The target is a phospholipid/glycerol acyltransferase domain-containing protein from Vibrionaceae.

Target sequence: MIMYKIAHYLSKLLVKLLYRIDANGIEGIPETGAAVIAPNHVSYIDALLILAISKRPAKFVMWYKIYENKYLNWFFKRAGIIPIASPRESMHYFKSAFEKIEGALSNGELVVFFPEGGITHDGELQEIKGGIEYVIKKTPVPVIPVGLSGVYGSYFSRSKKKPLLGKWLRKLKIKIGDPIAPDKLSKECVYRSLKSLTESKVQYNP

Starting antibody Fv, numbered sequentially along each chain: VH: QVQLVQSGAEVKKPGASVKVSCKASGYTITDYFMHWVRQAPGQGLEWIGEFLAKYSLENYNEKFKSKATMTVDTSTNTAYMELSSLRSEDTAVYYCASAEYGDDFLLIAYWGQGTLVTVSS VL: DIQMTQSPSSLSASVGDRVTITCSASSSESVNYWYQQKPGKAPKLLIYDATTLQSGVPSRFSGSGSGTDYTFTISSLQPEDIATYYCQQRYPTLTTFGQGTKVEIK

The structures and binding effects described here are all computed, so they are plausible estimates rather than measurements.

## Trial 1

Heavy-chain F33V with heavy-chain D103N is predicted to be harmless, but offers no gain, so the parent sequence stays. F33 rests against target P87, which the shorter valine no longer holds. D103 only grazes target M91 and K95, and asparagine makes no lasting contact. Meanwhile, heavy-chain E58 gains a salt bridge with target K187, which may offset the losses.

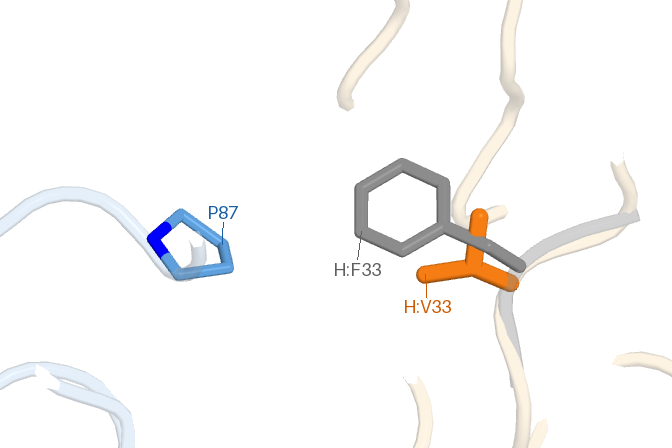
Heavy-chain F33V beside target P87, with the old side chain in gray, the new one in orange and target residues in blue. Throughout, dashed lines are the polar contacts of just the one model drawn; the discussion ignores those that don't recur across predictions.

## Trial 2

The calculation favors heavy-chain Y101Q with heavy-chain F105Q, and this variant becomes the parent sequence. Both edits replace an aromatic ring in CDR-H3 with a flexible polar side chain. Position 101 has no stable contact with the target before or after, while Q105 lies against target M91 as the phenylalanine did. That contact evidently needs no ring, but the contacts do not explain the gain.

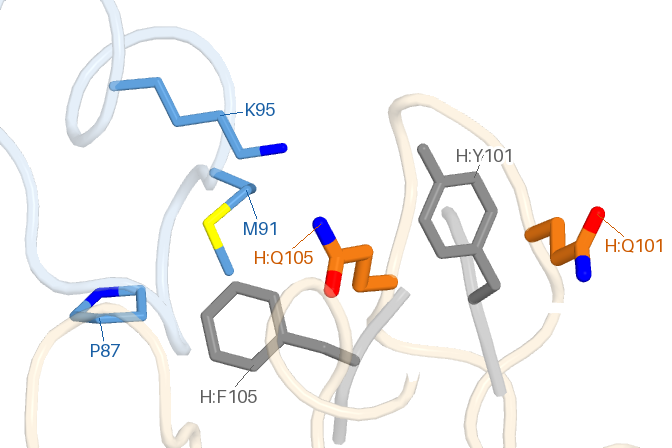
Heavy-chain F105Q and Y101Q with target P87, M91 and K95.

## Trial 3

Light-chain P92A with light-chain T95V is predicted to be harmful and is dropped. In the parent sequence, both CDR-L3 residues hydrogen-bond to target R88, P92 through its backbone. Valine has the shape of threonine but lacks its hydroxyl, and alanine loosens a backbone that proline restrains. Either change could matter, and the model cannot place the variant reliably on the target.

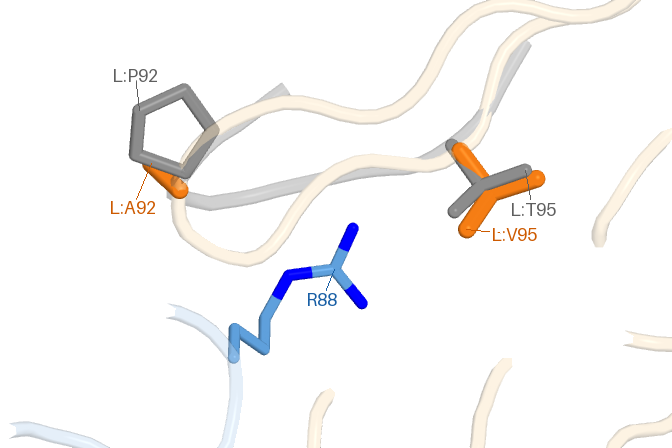
Light-chain P92A and T95V near target R88, with the variant overlaid on the earlier design's pose.

## Trial 4

With heavy-chain F33V and light-chain R90D, the antibody is far less likely to bind, by the model, and neither edit is kept. F33 now covers target P87 and M91, and R90 hydrogen-bonds to the backbone of target R88. The variant has no dependable binding geometry. F33V was tolerated earlier, which casts suspicion on R90D, although the ring may matter more in this parent sequence.

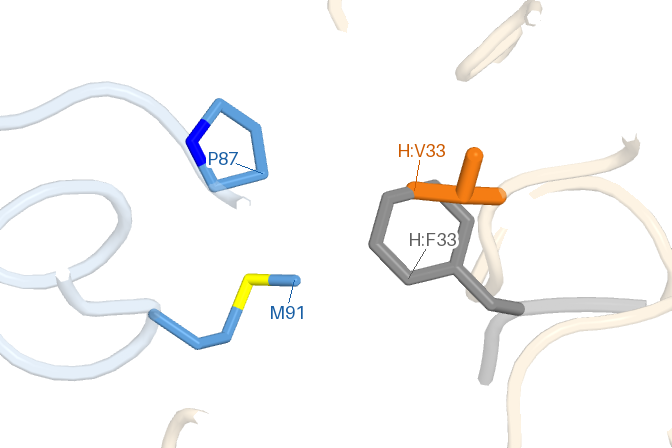
Heavy-chain F33V with target P87 and M91.

## Trial 5

The light-chain edits R90D, P92A and L94T are disfavored by the calculation and set aside. D90 forms a salt bridge with target R88 in place of the arginine's hydrogen bond, and T94 keeps the backbone hydrogen bond that leucine made. However, A92 loses its bond to R88, and heavy-chain L57 comes away from target F94. An attractive new charge pair does not guarantee a better interface overall.

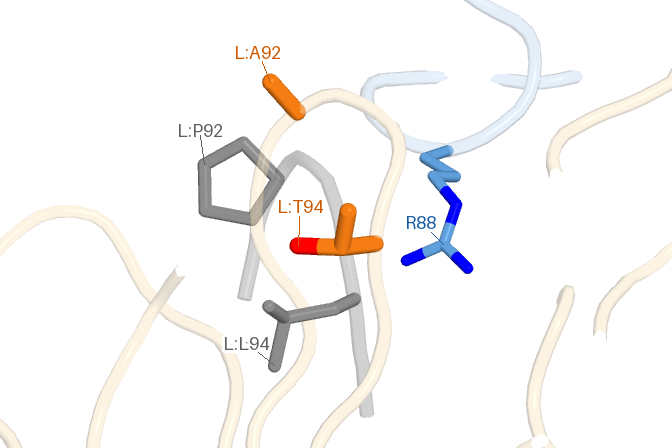
Light-chain P92A and L94T beside target R88.

## Trial 6

Heavy-chain L52Y together with light-chain P92A is predicted to be harmless, with no real benefit, and the parent sequence is unchanged. L52 in CDR-H2 has no persistent target contact, and the larger tyrosine only brushes target M91 and K95. A92 again gives up the backbone hydrogen bond to target R88, suggesting that this particular bond is dispensable.

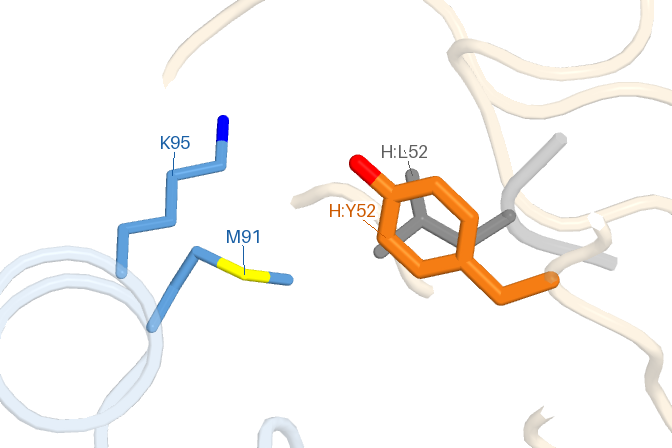
Heavy-chain L52Y with target M91 and K95.

## Trial 7

Combining heavy-chain E50Q with light-chain R90Q and T93D is predicted to be very harmful, so the variant is discarded. E50 forms a salt bridge with target R88, which neutral glutamine cannot reproduce. R90 bonds to the backbone of the same arginine, and T93 sits at its fringe. The added aspartate does not rescue the design, whose placement becomes uncertain. The lost salt bridge is a plausible cause, but it is not isolated here.

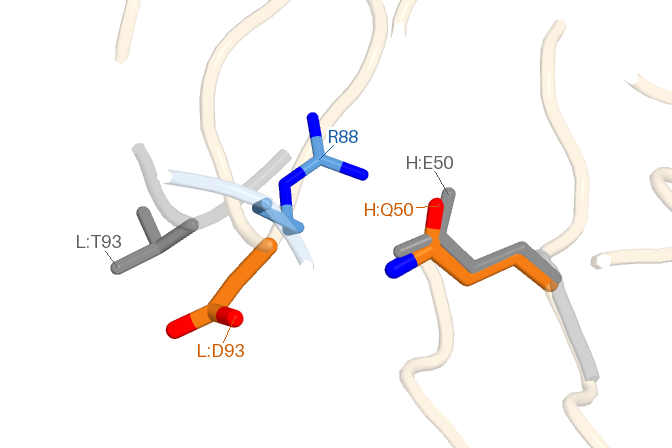
Heavy-chain E50Q and light-chain T93D near target R88, with the variant overlaid on the earlier design's pose.

## Trial 8

The calculation strongly disfavors heavy-chain L57P with light-chain R90L and T93A, and the parent sequence stands. L57 makes hydrophobic contact with target P87 and F94. Proline has less reach and may distort CDR-H2, while the light-chain edits remove polar groups beside target R88. The model finds no convincing arrangement for the complex, so the blame cannot be divided.

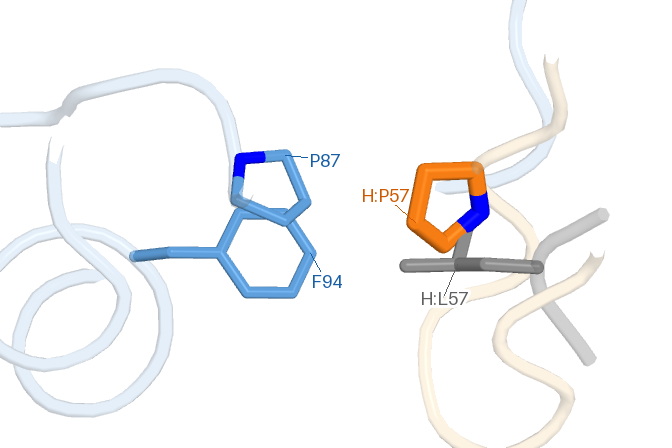
Heavy-chain L57P with target P87 and F94.

## Trial 9

Heavy-chain L57Y with light-chain L94T is predicted to be helpful, and both edits enter the parent sequence. Y57 meets target P87 and F94 as leucine did, but offers a broad ring, which generally suits proline and phenylalanine partners. T94 preserves the backbone hydrogen bond to target R88. Nearby, heavy-chain S56 settles against target G130, while light-chain P92 loses its bond to R88. The gain belongs to the two edits jointly.

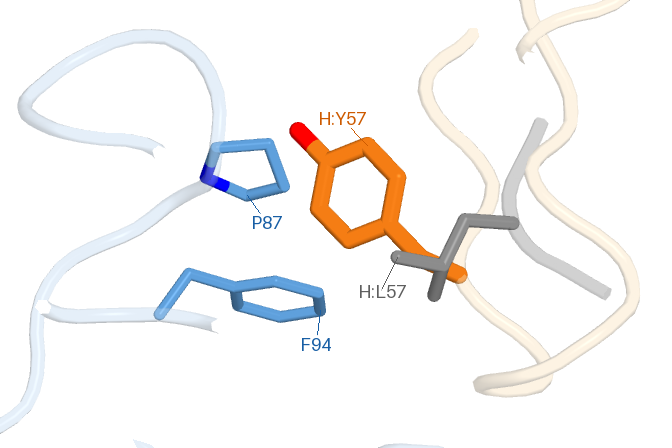
Heavy-chain L57Y with target P87 and F94.

## Trial 10

Heavy-chain E50Q and K54V make binding far less likely, by the model, and are rejected. K54 has only marginal contact with target Y134, whereas E50 supplies the salt bridge to target R88. As in trial 7, a variant carrying E50Q cannot be positioned with confidence. The two results together suggest that the negative charge is an anchor.

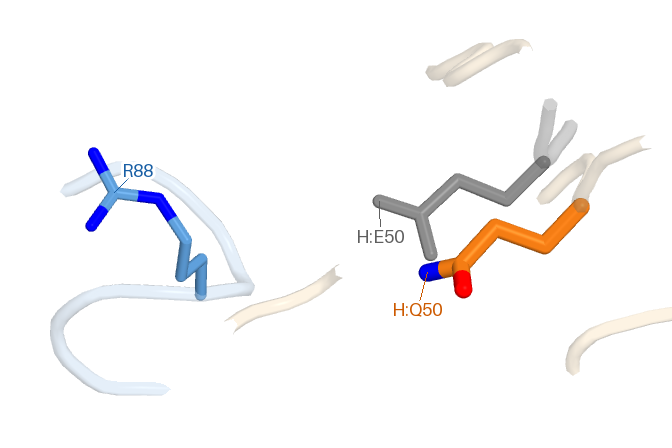
Heavy-chain E50Q beside target R88.

## Trial 11

Light-chain R90M with light-chain T95A is disfavored by the calculation and is not carried forward. R90 now touches target R88 only lightly, and methionine lies more closely against it. Heavy-chain Q105 also firms up a contact with target M91 that had faded. Alanine at 95, however, cannot make the threonine's hydrogen bond to R88, and the extra nonpolar contact apparently fails to compensate.

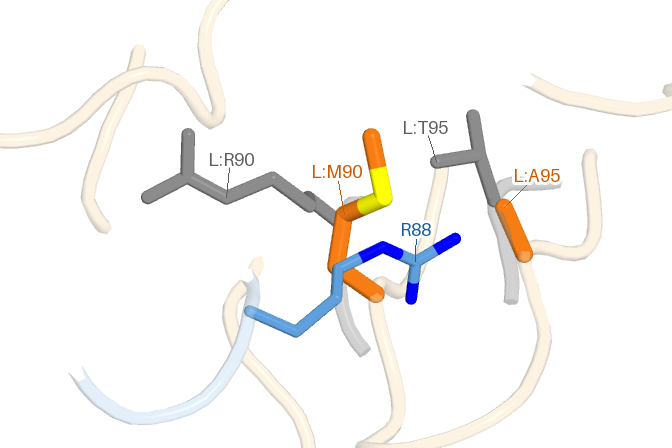
Light-chain R90M and T95A beside target R88.

## Trial 12

A large loss is predicted for heavy-chain Y55I with light-chain T94Q, so the parent sequence remains. Y55 spans an aromatic patch formed by target F94, F98 and Y134. Isoleucine keeps F94 and Y134 but loses F98. Q94 retains the backbone hydrogen bond to target R88, and heavy-chain Q105 closes on target M91. Poorer coverage of the patch is the clearest loss, though T94Q may contribute.

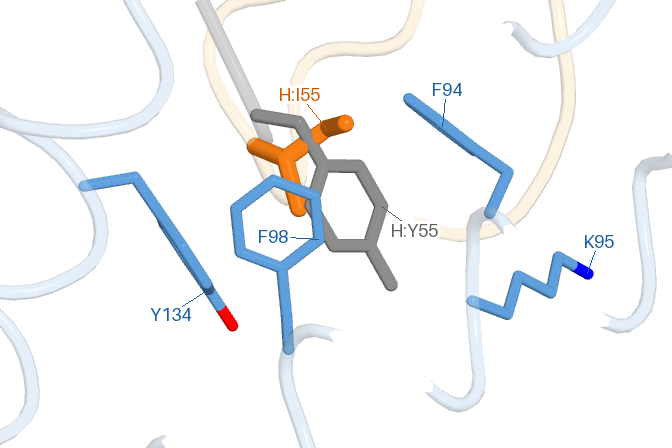
Heavy-chain Y55I with target F94, K95, F98 and Y134.

## Trial 13

The heavy-chain edits L52I, Y55W and S56N are predicted to be harmful and are left behind. W55 keeps target F94 and Y134 but trades F98 for K95, so a bigger ring need not cover the patch better. N56 loses the serine's contact with target G130. There are gains too: I52 reaches target P87, heavy-chain E50 presses against target R88, and light-chain P92 recovers its bond to R88. These seem insufficient to offset the losses.

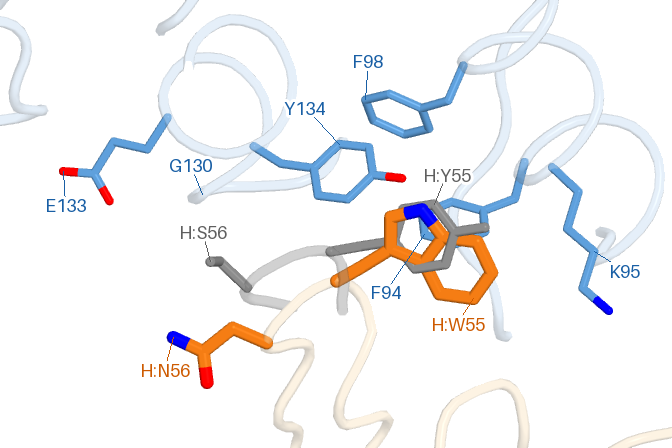
Heavy-chain Y55W and S56N with target F94, K95, F98, G130, E133 and Y134.

## Trial 14

By the model, heavy-chain Y57L with heavy-chain N59F is less likely to bind, and the parent sequence is retained. L57 still meets target P87 and F94, and F59 leans on target R88, which asparagine only skimmed. Heavy-chain D104 and L106 gain contacts with target H92 and M91, respectively. Yet heavy-chain S56 leaves target G130, and light-chain R90 comes close to the like charge of R88. The result is consistent with a preference for tyrosine at 57, without proving it.

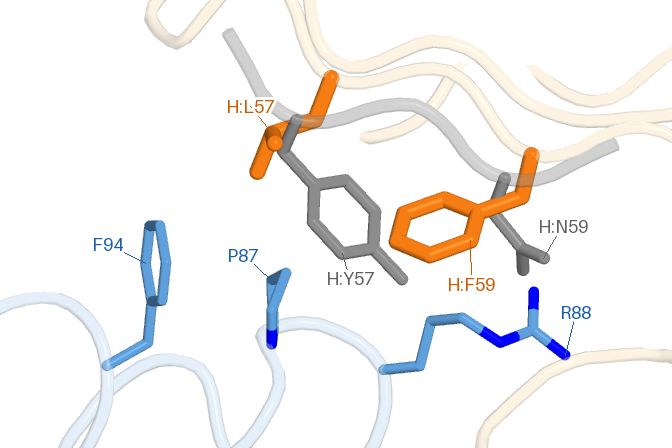
Heavy-chain Y57L and N59F with target P87, R88 and F94.

## Trial 15

The calculation disfavors heavy-chain Y55F and Q105Y with light-chain T94L, and none is adopted. F55 covers the same aromatic patch as tyrosine and adds target K95. Y105 sits more firmly on target M91 than glutamine does, and L94 keeps the backbone bond to target R88. The contacts do not account for the decline. Two edits do move back toward starting residues, with a ring at heavy-chain 105 and leucine at light-chain 94.

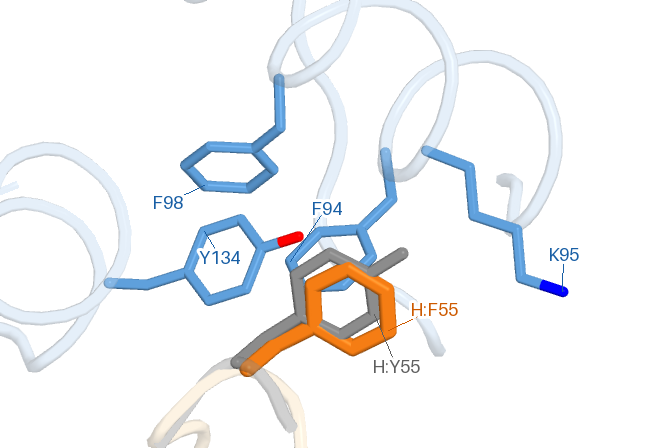
Heavy-chain Y55F with target F94, K95, F98 and Y134.

## Trial 16

Heavy-chain S56L with light-chain Y91D and P92A is predicted to be helpful, giving a new parent sequence. Where serine touches target G130, the longer leucine lies against target E133 and Y134, plausibly extending the hydrophobic contact beside heavy-chain Y55. D91 keeps the backbone hydrogen bond to target R88 and brings a complementary charge nearby, though no salt bridge appears. A92 only skirts target S86, R88 and E89, and heavy-chain Q105 tightens against target M91. No single edit can claim the improvement.

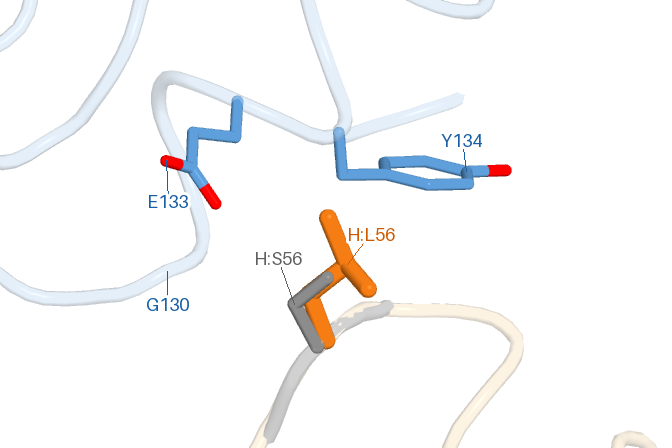
Heavy-chain S56L with target G130, E133 and Y134.

## Trial 17

Light-chain E29D, V31T and T95V are strongly disfavored by the calculation and are not kept. Positions 29 and 31 in CDR-L1 make no regular target contact in either form. V95 loses the hydrogen bond to target R88, light-chain T94 loses its backbone bond as well, and light-chain R90 crowds R88 with a like charge. As in trials 3 and 11, removing the hydroxyl at 95 accompanies a predicted loss, suggesting that it helps organize this site.

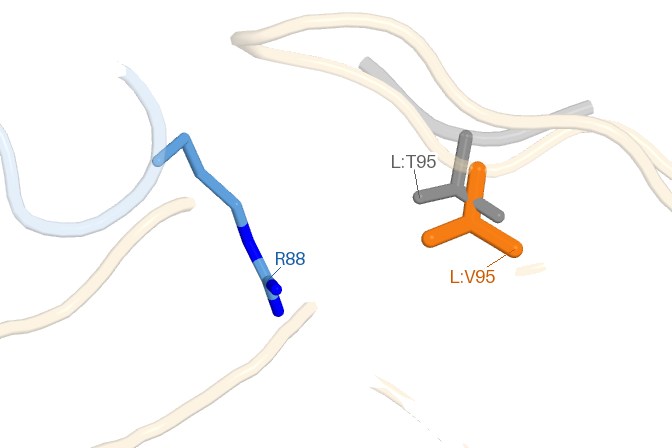
Light-chain T95V beside target R88.

## The resulting design

The best design comes from trial 16. It carries heavy-chain S56L, L57Y, Y101Q and F105Q, and light-chain Y91D, P92A and L94T. The calculation favors it far above the starting antibody, with moderate confidence in the modelled interface.

Its sequence: VH: QVQLVQSGAEVKKPGASVKVSCKASGYTITDYFMHWVRQAPGQGLEWIGEFLAKYLYENYNEKFKSKATMTVDTSTNTAYMELSSLRSEDTAVYYCASAEQGDDQLLIAYWGQGTLVTVSS VL: DIQMTQSPSSLSASVGDRVTITCSASSSESVNYWYQQKPGKAPKLLIYDATTLQSGVPSRFSGSGSGTDYTFTISSLQPEDIATYYCQQRDATTTTFGQGTKVEIK

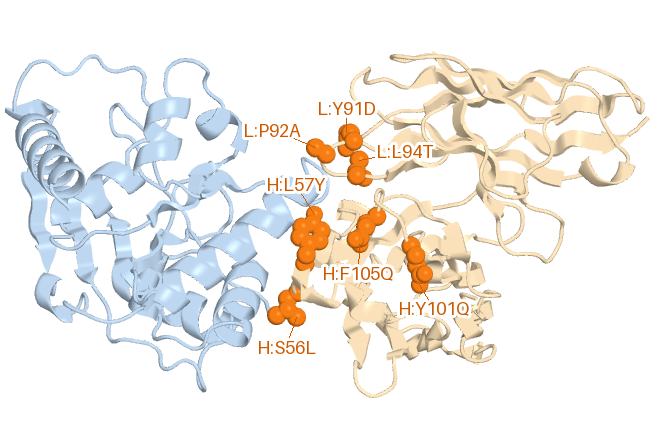
The whole final complex, with the target in pale blue, the antibody in pale orange and side chains that differ from the start as orange spheres.

## What this target wants

The predictions favor a polar network around target R88: a negative charge at heavy-chain 50, a threonine hydroxyl at light-chain 95, and backbone hydrogen bonds from light-chain 91 and 94. Those backbone bonds survive side-chain changes, and the best design uses aspartate and threonine there. Arginine is best left at light-chain 90, since every variant replacing it fares worse, although always alongside other edits.

The calculation also favors ring-rich, hydrophobic cover from the heavy chain. Tyrosine at 55 spans target F94, K95, F98 and Y134, tyrosine at 57 meets target P87 and F94, and leucine at 56 reaches target E133 and Y134. Heavy-chain F33, L52 and Q105 surround target M91, and position 105 needs no ring. At the edge, heavy-chain E58 and K65 pair with target K187 and E127, respectively, though neither position was edited.

The predictions argue against neutralizing heavy-chain E50, removing the hydroxyl of light-chain T95, or replacing heavy-chain Y55, even with another aromatic residue. They also suggest avoiding edits that push a positive charge against target R88 or gain incidental contacts at the expense of its hydrogen-bond network.